Scientist: The target is a DUF4326 domain-containing protein, with this sequence: MFFEYNDENIYPIVVNKYKEPYDVYIGRGSKWGNPFTHIKNRDTKAEFIVNTREESISKYREWIFNKIENGEITIDELLELSGKKLGCFCKPKSCHGDVLVEIVSALLDELSNNN

The starting minibinder is: NLSEKEIKEIEKLLDENLPGTEDISEDELYDILERIEADVEPNMSIEEKIKFFAKQFKKYKDKDPRLAFGYKLEYESFKEKKKKLQ

The two are predicted to dock like this:
């Protein structure tokens, strides 16, 4: 826990955009959007259909790591999420935003250790 | 492509009551919004999203009011976000 009397939170969090204010939209149509849907029997614009919410999140993790590795998403873009409320409608259910929080939080911890 | 006249007509419809949506639970709303998000094209601007959601609301208003309710919520959410950016 790093929030002991610290005015600045450097970690992102996911919020439900219908329940509280948010800073960055992470849903479909943004670069952070999850292309994997578990919603079946639809005329969907999602690139991939999967069986469960858990599979959607797992596939998103693989997909976003590939984008980071190949430079389609940069470290600077990830750091732009630092301290931000990431808005989607998913909470309190798990979603791809949880993956973004993990990645950015780990990156911030890594940068703190190297300095 | 929506003309300004068409947009104003849809905005009038958005102000009207939407029968058959008073009992939508939070869980059902999540399912509706998941359905709607799956319909969003990649890389849509905020203006494009607002127009898309208005068009979809009109499309479903009379044939699937519960889905249309979700489109109305998304329309209002992004319209409010646009106002705060200005």
């Amino acid at each position: 826990m790093f929030f002991e009397y610290n005015d600045e939170n450097i970690y992102p969090i996911v919020v439900n955009k219908y329940k509280e204010p948010y800073d960055v939209y992470i849903g479909r149509g943004s670069k952070w959007g999850n292309p994997f849907t578990h919603i079946k029997n639809r005329d969907t614009k999602a690139e991939f259909i999967v069986n469960t919410r858990e599979e959607s999140i797992s596939k998103y993790r693989e997909w976003i790591f590939n984008k980071i590795e190949n430079g389609e998403i940069t470290i600077d873009e990830l750091l732009e999420l630092s301290g931000k409320k990431l808005g989607c409608f998913c909470k309190p259910k798990s979603c791809h935003g949880d993956v973004l929080v993990e990645i950015v939080s780990a990156l911030l911890d890594e940068l703190s250790n190297n300095n | 492509n929506l003309s300004e006249k068409e947009i104003k007509e849809i905005e009038k419809l958005l102000d009207e009551n939407l029968p058959g949506t008073e009992d939508i639970s939070e869980d059902e709303l999540y399912d509706i919004l998941e359905r709607i998000e799956a319909d969003v094209e990649p890389n849509m601007s905020i203006e494009e999203k607002i127009k898309f959601f208005a068009k979809q609301f009109k499309k479903y208003k009379d044939k699937d009011p519960r889905l249309a309710f979700g489109y109305k919520l998304e329309y209002e959410s992004f319209k409010e976000k646009k106002k705060k950016l200005q």

Colleague: Every structure and outcome here comes from prediction rather than measurement.

Scientist: Binder L33, on helix 2, rests against target Y18 and F89. Gain, loss or no change from L33F?

Colleague: A predicted gain, so this becomes the working design. F33 meets the same rings, and its larger aromatic side chain probably fills the space between them better.

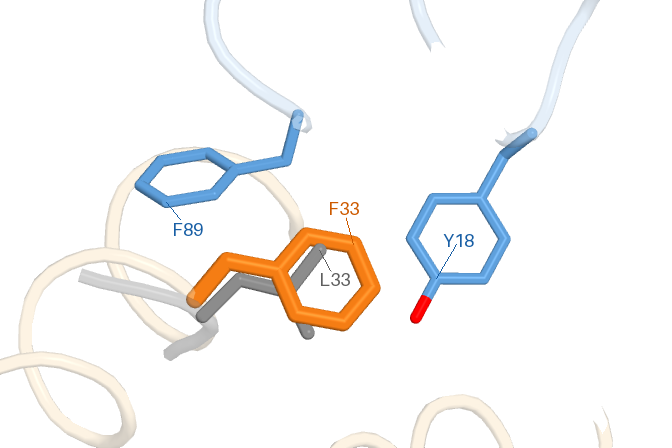
L33F beside target Y18 and F89, with the old side chain gray, the new one orange and target residues blue. In every panel, a dashed line is a polar contact in that particular model; the description keeps to bonds found in a majority of the models.

Scientist: Binder R35, on helix 2, only grazes target I39 and N41. Does R35N improve binding?

Colleague: No, predicted binding is worse, so R35 stays. N35 just brushes I39, and such faint contacts don't explain the drop.

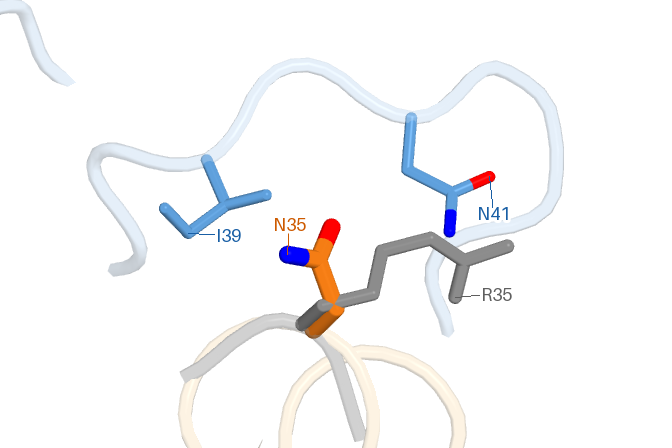
R35N beside target I39 and N41.

Scientist: Binder Y30, on helix 2, lies against target F89, C90 and K93. Would Y30V bind better or worse than the working design?

Colleague: Worse, by prediction, and the binder can't be placed reliably. Valine is probably too short to cover the surface that the tyrosine ring spans.

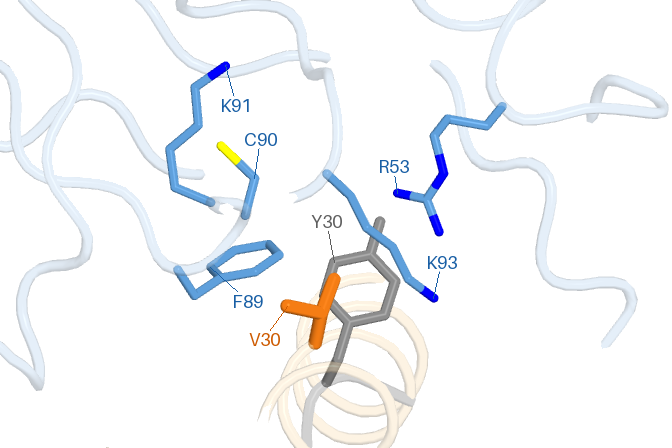
Y30V beside target R53, F89, C90, K91 and K93.

Scientist: Binder D39, on helix 2, hydrogen-bonds to target N41. Can you tell me whether D39H damages the interface?

Colleague: Yes, predicted binding suffers badly, and no dependable complex emerges. Histidine is bulkier and lacks the negative charge, which may matter near target R42 and K45.

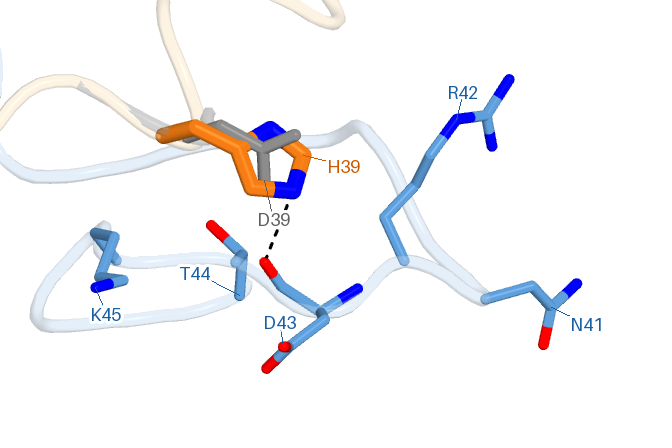
D39H beside target N41, R42, D43, T44 and K45.

Scientist: Binder loop residue N43 brushes target G29, while F78 on helix 4 leans on target Y25. N43H/F78V: good idea or bad idea?

Colleague: Bad idea; predicted binding drops. H43 still brushes G29, but V78 has no lasting contact, and binder M44 loses its backbone hydrogen bond to G29. The missing aromatic packing is a plausible cause, though neither mutation is tested alone.

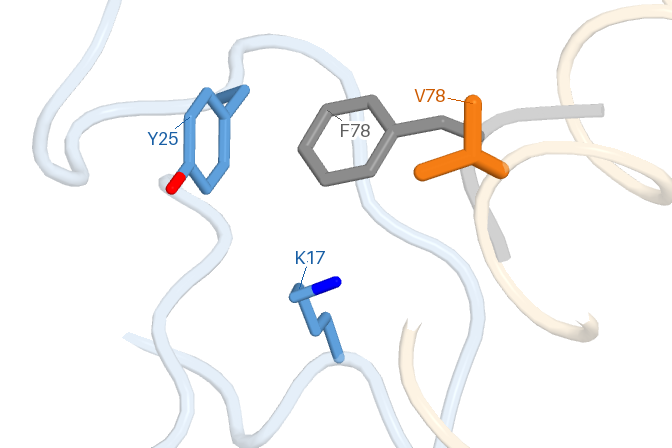
F78V beside target K17 and Y25.

Scientist: Binder A38, on helix 2, hydrogen-bonds through its backbone to target T44, K45 and A46. S77, on helix 4, hydrogen-bonds to target K17 and touches Y18. Gain, loss or no change from A38Q/S77D?

Colleague: A computed gain, and both join L33F in the working design. Q38 hydrogen-bonds to target T37 and T44, contacts I39 and keeps the backbone bond to K45. D77 forms a salt bridge with target K17 and a hydrogen bond with Y22. Glutamine's polar reach and aspartate's charge may both help, but their contributions can't be separated.

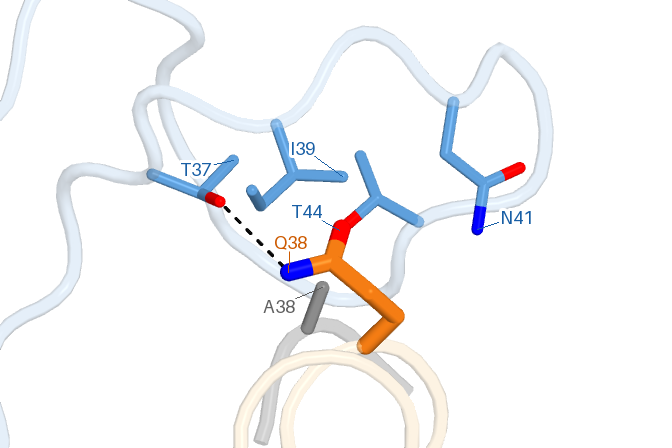
A38Q beside target T37, I39, N41 and T44.

Scientist: On helix 2, binder E26 forms a salt bridge with target K19, and F33 meets target Y18 and F89. Does E26Q/F33I improve binding?

Colleague: No, predicted binding is far worse, with no trustworthy placement. The variant removes both a charge pair and an aromatic ring, and either loss could be responsible.

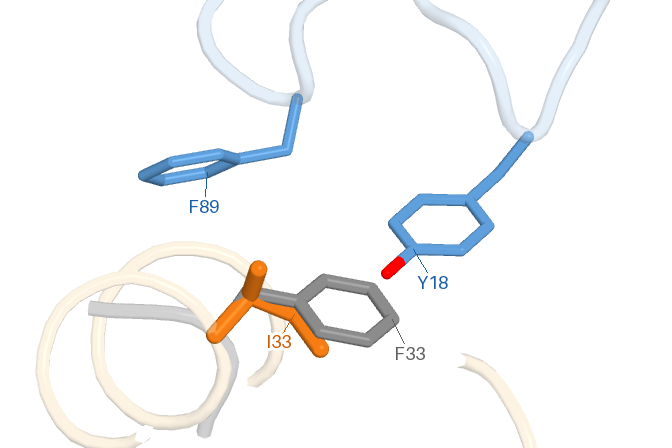
F33I beside target Y18 and F89.

Scientist: Binder K49, on helix 3, touches target Y25 and G29 and hydrogen-bonds to the G29 backbone. Would K49R bind better or worse?

Colleague: Worse than the working design, as modelled. R49 keeps Y25 but loses G29, and binder V40 loses its backbone hydrogen bond to target R28. Arginine's broader charged tip may fit poorly beside that target arginine.

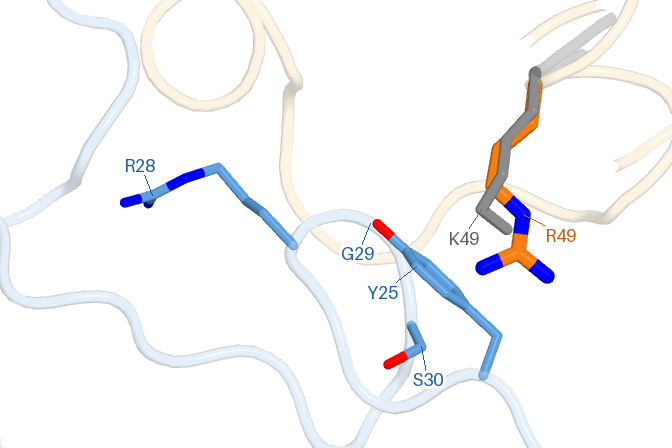
K49R beside target Y25, R28, G29 and S30.

Scientist: Binder E26 pairs with target K19, and Q38 hydrogen-bonds to target T37, T44 and K45. Can you tell me whether E26T/Q38R damages the interface?

Colleague: Yes, binding is expected to suffer greatly, and the arrangement of the chains becomes uncertain. Threonine can't keep the salt bridge, and arginine may be crowded or repelled near target R28. Neither can be singled out.

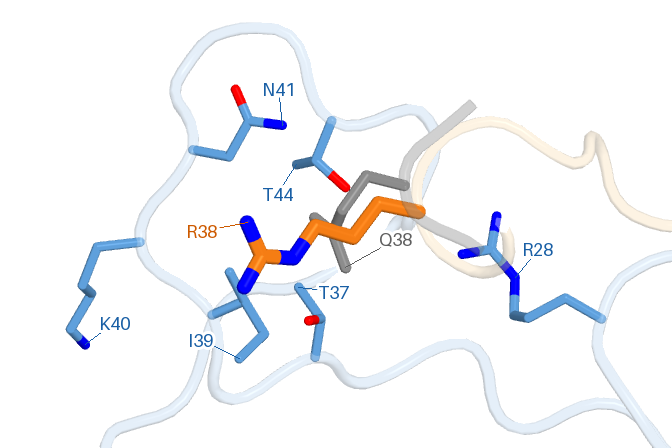
Q38R laid onto the earlier design's pose, beside target R28, T37, I39 and T44.

Scientist: Binder D77 pairs with target K17 and hydrogen-bonds to Y22. D77L: good idea or bad idea?

Colleague: Bad idea; predicted binding drops sharply, leaving no reliable complex. Leucine offers neither charge nor hydrogen bonding, which probably leaves those target groups without a partner.

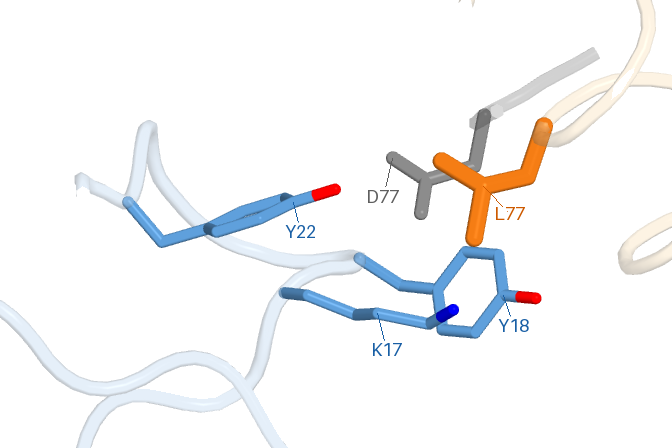
D77L beside target K17, Y18 and Y22.

Scientist: Take that same aspartate, facing target K17 and Y22. Gain, loss or no change from D77Q?

Colleague: A large predicted loss, again without a settled placement. Glutamine can hydrogen-bond, so polarity alone seems insufficient. The negative charge, the shorter reach or both probably matter.

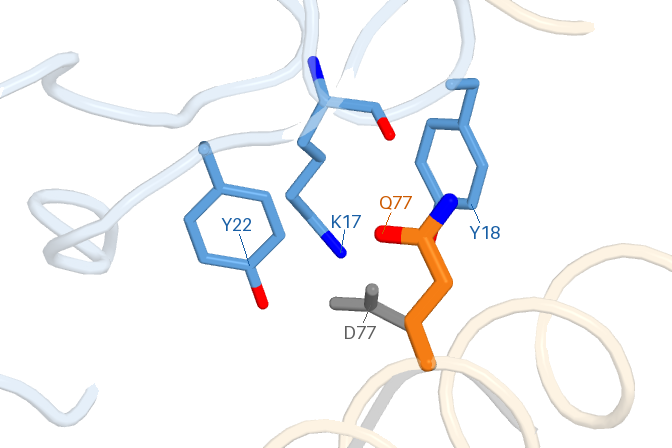
D77Q laid onto the earlier design's pose, beside target K17, Y18 and Y22.

Scientist: Binder Q38 hydrogen-bonds to target T37 and T44 and lies against I39. Does Q38E improve binding?

Colleague: No, it makes predicted binding worse. E38 keeps those contacts and adds a salt bridge to target R28, but binder V40 and K49 lose their hydrogen bonds to target R28 and G29, respectively. The new charge pair may cost its neighbours more than it contributes.

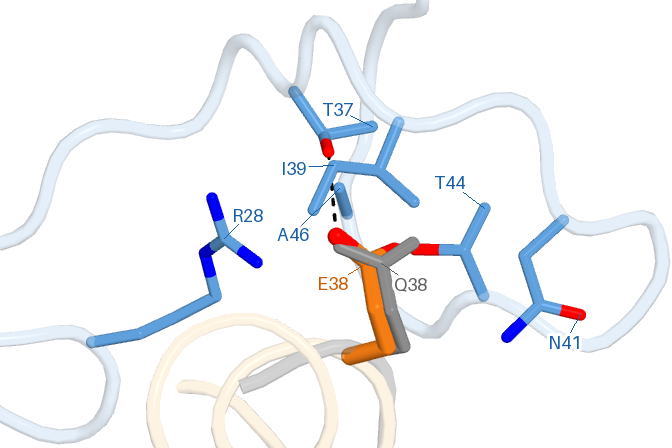
Q38E beside target R28, T37, I39 and T44.

Scientist: Binder loop residue V40 rests on target R28 and hydrogen-bonds to it through the backbone. Would V40M bind better or worse?

Colleague: Neither; it's predicted to be about the same, so valine stays. M40 keeps the same contacts, suggesting that its extra, flexible length is tolerated but adds nothing.

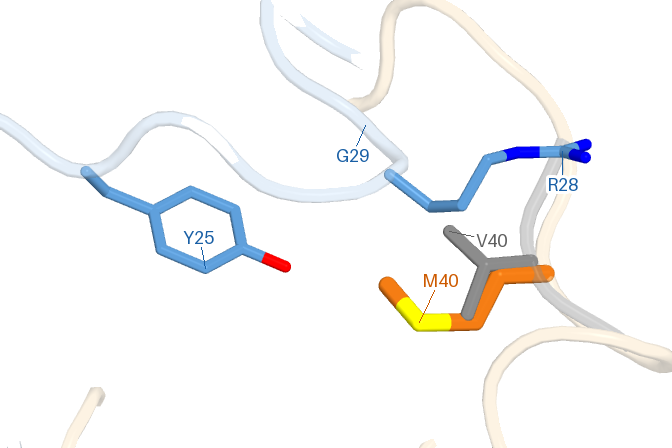
V40M beside target Y25, R28 and G29.

Scientist: Binder M44, in that loop, shares a backbone hydrogen bond with target G29. Can you tell me whether M44I damages the interface?

Colleague: Yes, modelled binding suffers. I44 only skims G29, and binder E34 loses its salt bridge to target R53. Isoleucine branches close to the backbone, which may disturb the loop shape needed to pair with G29.

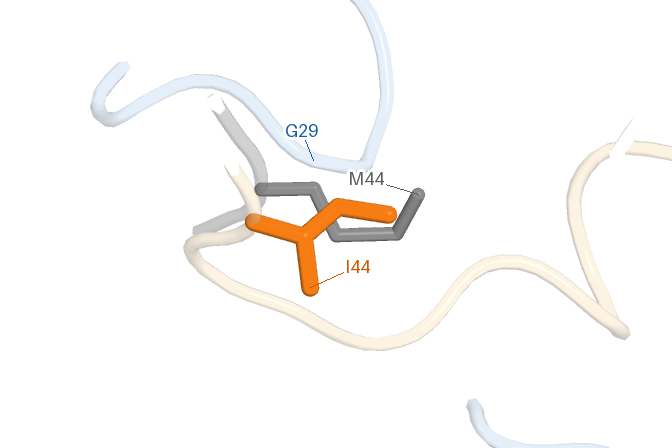
M44I beside target G29.

Scientist: In the current working design, binder R35 has no persistent target contact. R35N again: good idea or bad idea?

Colleague: Good idea; predicted affinity rises, and N35 enters the working design. It hydrogen-bonds to target R42 through both side chain and backbone, while binder D39 gains a salt bridge to R42. Removing a positive charge may let R42 approach. Since R35N is unfavorable without A38Q/S77D, the benefit seems to depend on that background, perhaps because Q38 now supports R42 too.

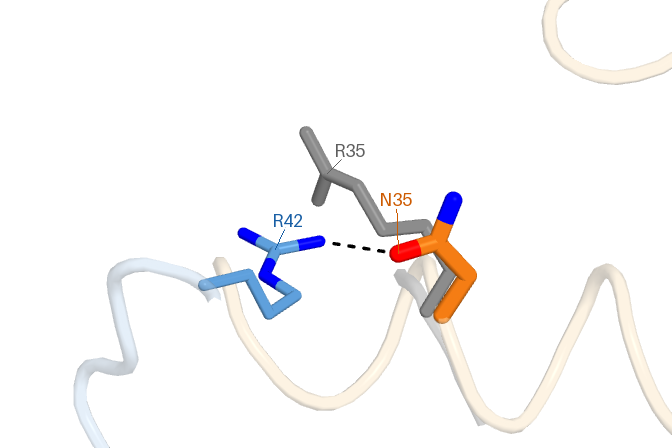
R35N beside target R42.

Scientist: Binder V40 now simply rests against target R28. Gain, loss or no change from V40W?

Colleague: A large computed loss, with no credible bound arrangement. Flexible methionine is tolerated here, so tryptophan's rigid bulk is probably too much for the space.

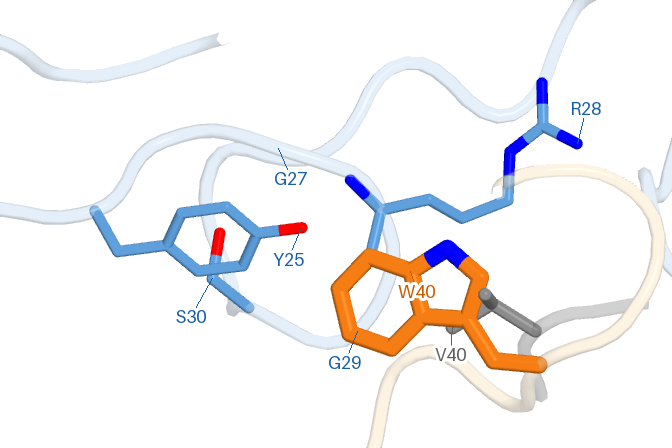
V40W laid onto the earlier design's pose, beside target Y25, R28 and G29.

Scientist: Binder D77 still holds target K17 and Y22. Does D77K improve binding?

Colleague: No, predicted binding is far worse, and the binder's position is unresolved. Lysine probably repels K17. Together with the leucine and glutamine variants, this points to a preference for a short acidic side chain.

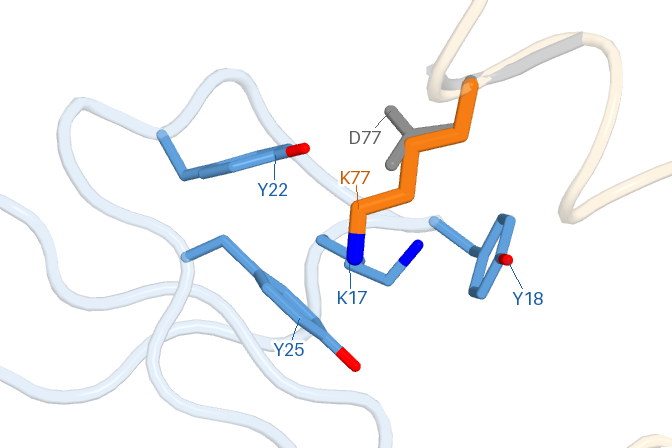
D77K laid onto the earlier design's pose, beside target K17, Y18, Y22 and Y25.

Scientist: Binder K49 now lies against target Y25 and G29 without its hydrogen bond. Would K49L bind better or worse?

Colleague: Better, by prediction, so the working design takes L49. It only grazes target Y25 and R28, and binder E41 loses a salt bridge to target K45, so the contacts don't explain the gain. Removing a positive charge near R28 might help.

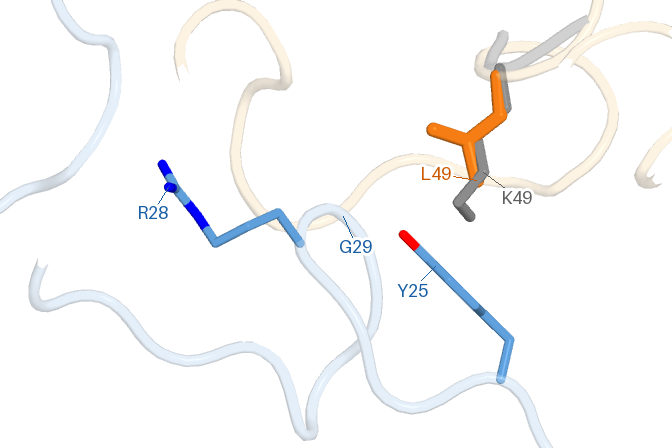
K49L beside target Y25, R28 and G29.

Scientist: Binder L49 sits at the fringe of target Y25 and R28. L49E: good idea or bad idea?

Colleague: Bad idea; expected binding drops. E49 brushes target Y25, R28 and G29 without forming a salt bridge, although binder E41 regains its own with target K45. Given the lysine and arginine results, this position may simply favor an uncharged side chain.

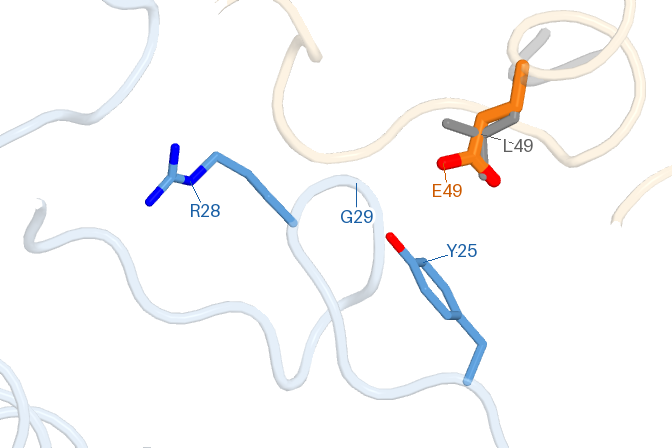
L49E beside target Y25, R28 and G29.

Scientist: Which design is best overall?

Colleague: The one carrying L33F/R35N/A38Q/K49L/S77D. It is predicted to bind far better than the start, with a confidently modelled interface. Its sequence is: NLSEKEIKEIEKLLDENLPGTEDISEDELYDIFENIEQDVEPNMSIEELIKFFAKQFKKYKDKDPRLAFGYKLEYEDFKEKKKKLQ

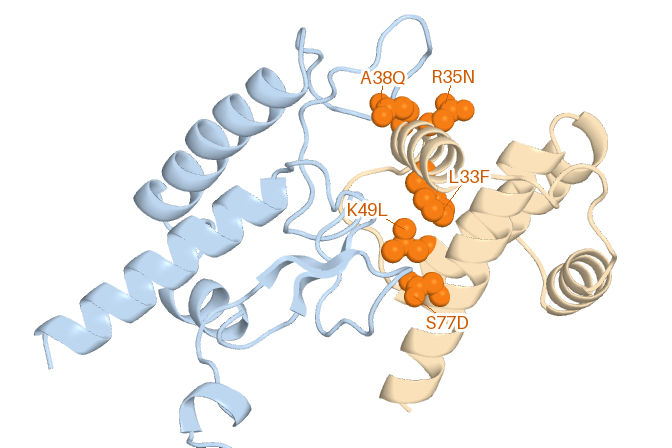
The whole final complex, with the target pale blue, the binder pale orange and side chains that differ from the start as orange spheres.

Scientist: So what does this target want from a binder?

Colleague: The predictions favor an interface carried by helices 2 and 4, with aromatic rings meeting the target's own. Binder Y30 and F33 cover target F89, F33 also meets Y18, and binder F78 meets target Y25.

They also favor acids facing the target's basic residues, most clearly binder D77 against target K17. Binder E26, E34, D39 and E74 likewise pair with target K19, R53, R42 and K17, respectively. Along the target loop from T37 to K45, neutral hydrogen-bonding side chains fare best: glutamine at binder position 38 and, with Q38 and D77 present, asparagine at 35. Near target R28 and G29, the preference is for a modest hydrophobic residue at binder position 40, methionine at 44 and leucine at 49.

On the binder, the predictions argue against shrinking the aromatics, replacing the aspartates at 39 and 77, putting rigid bulk at 40, branching near the backbone at 44, or placing a charge at 38 or 49.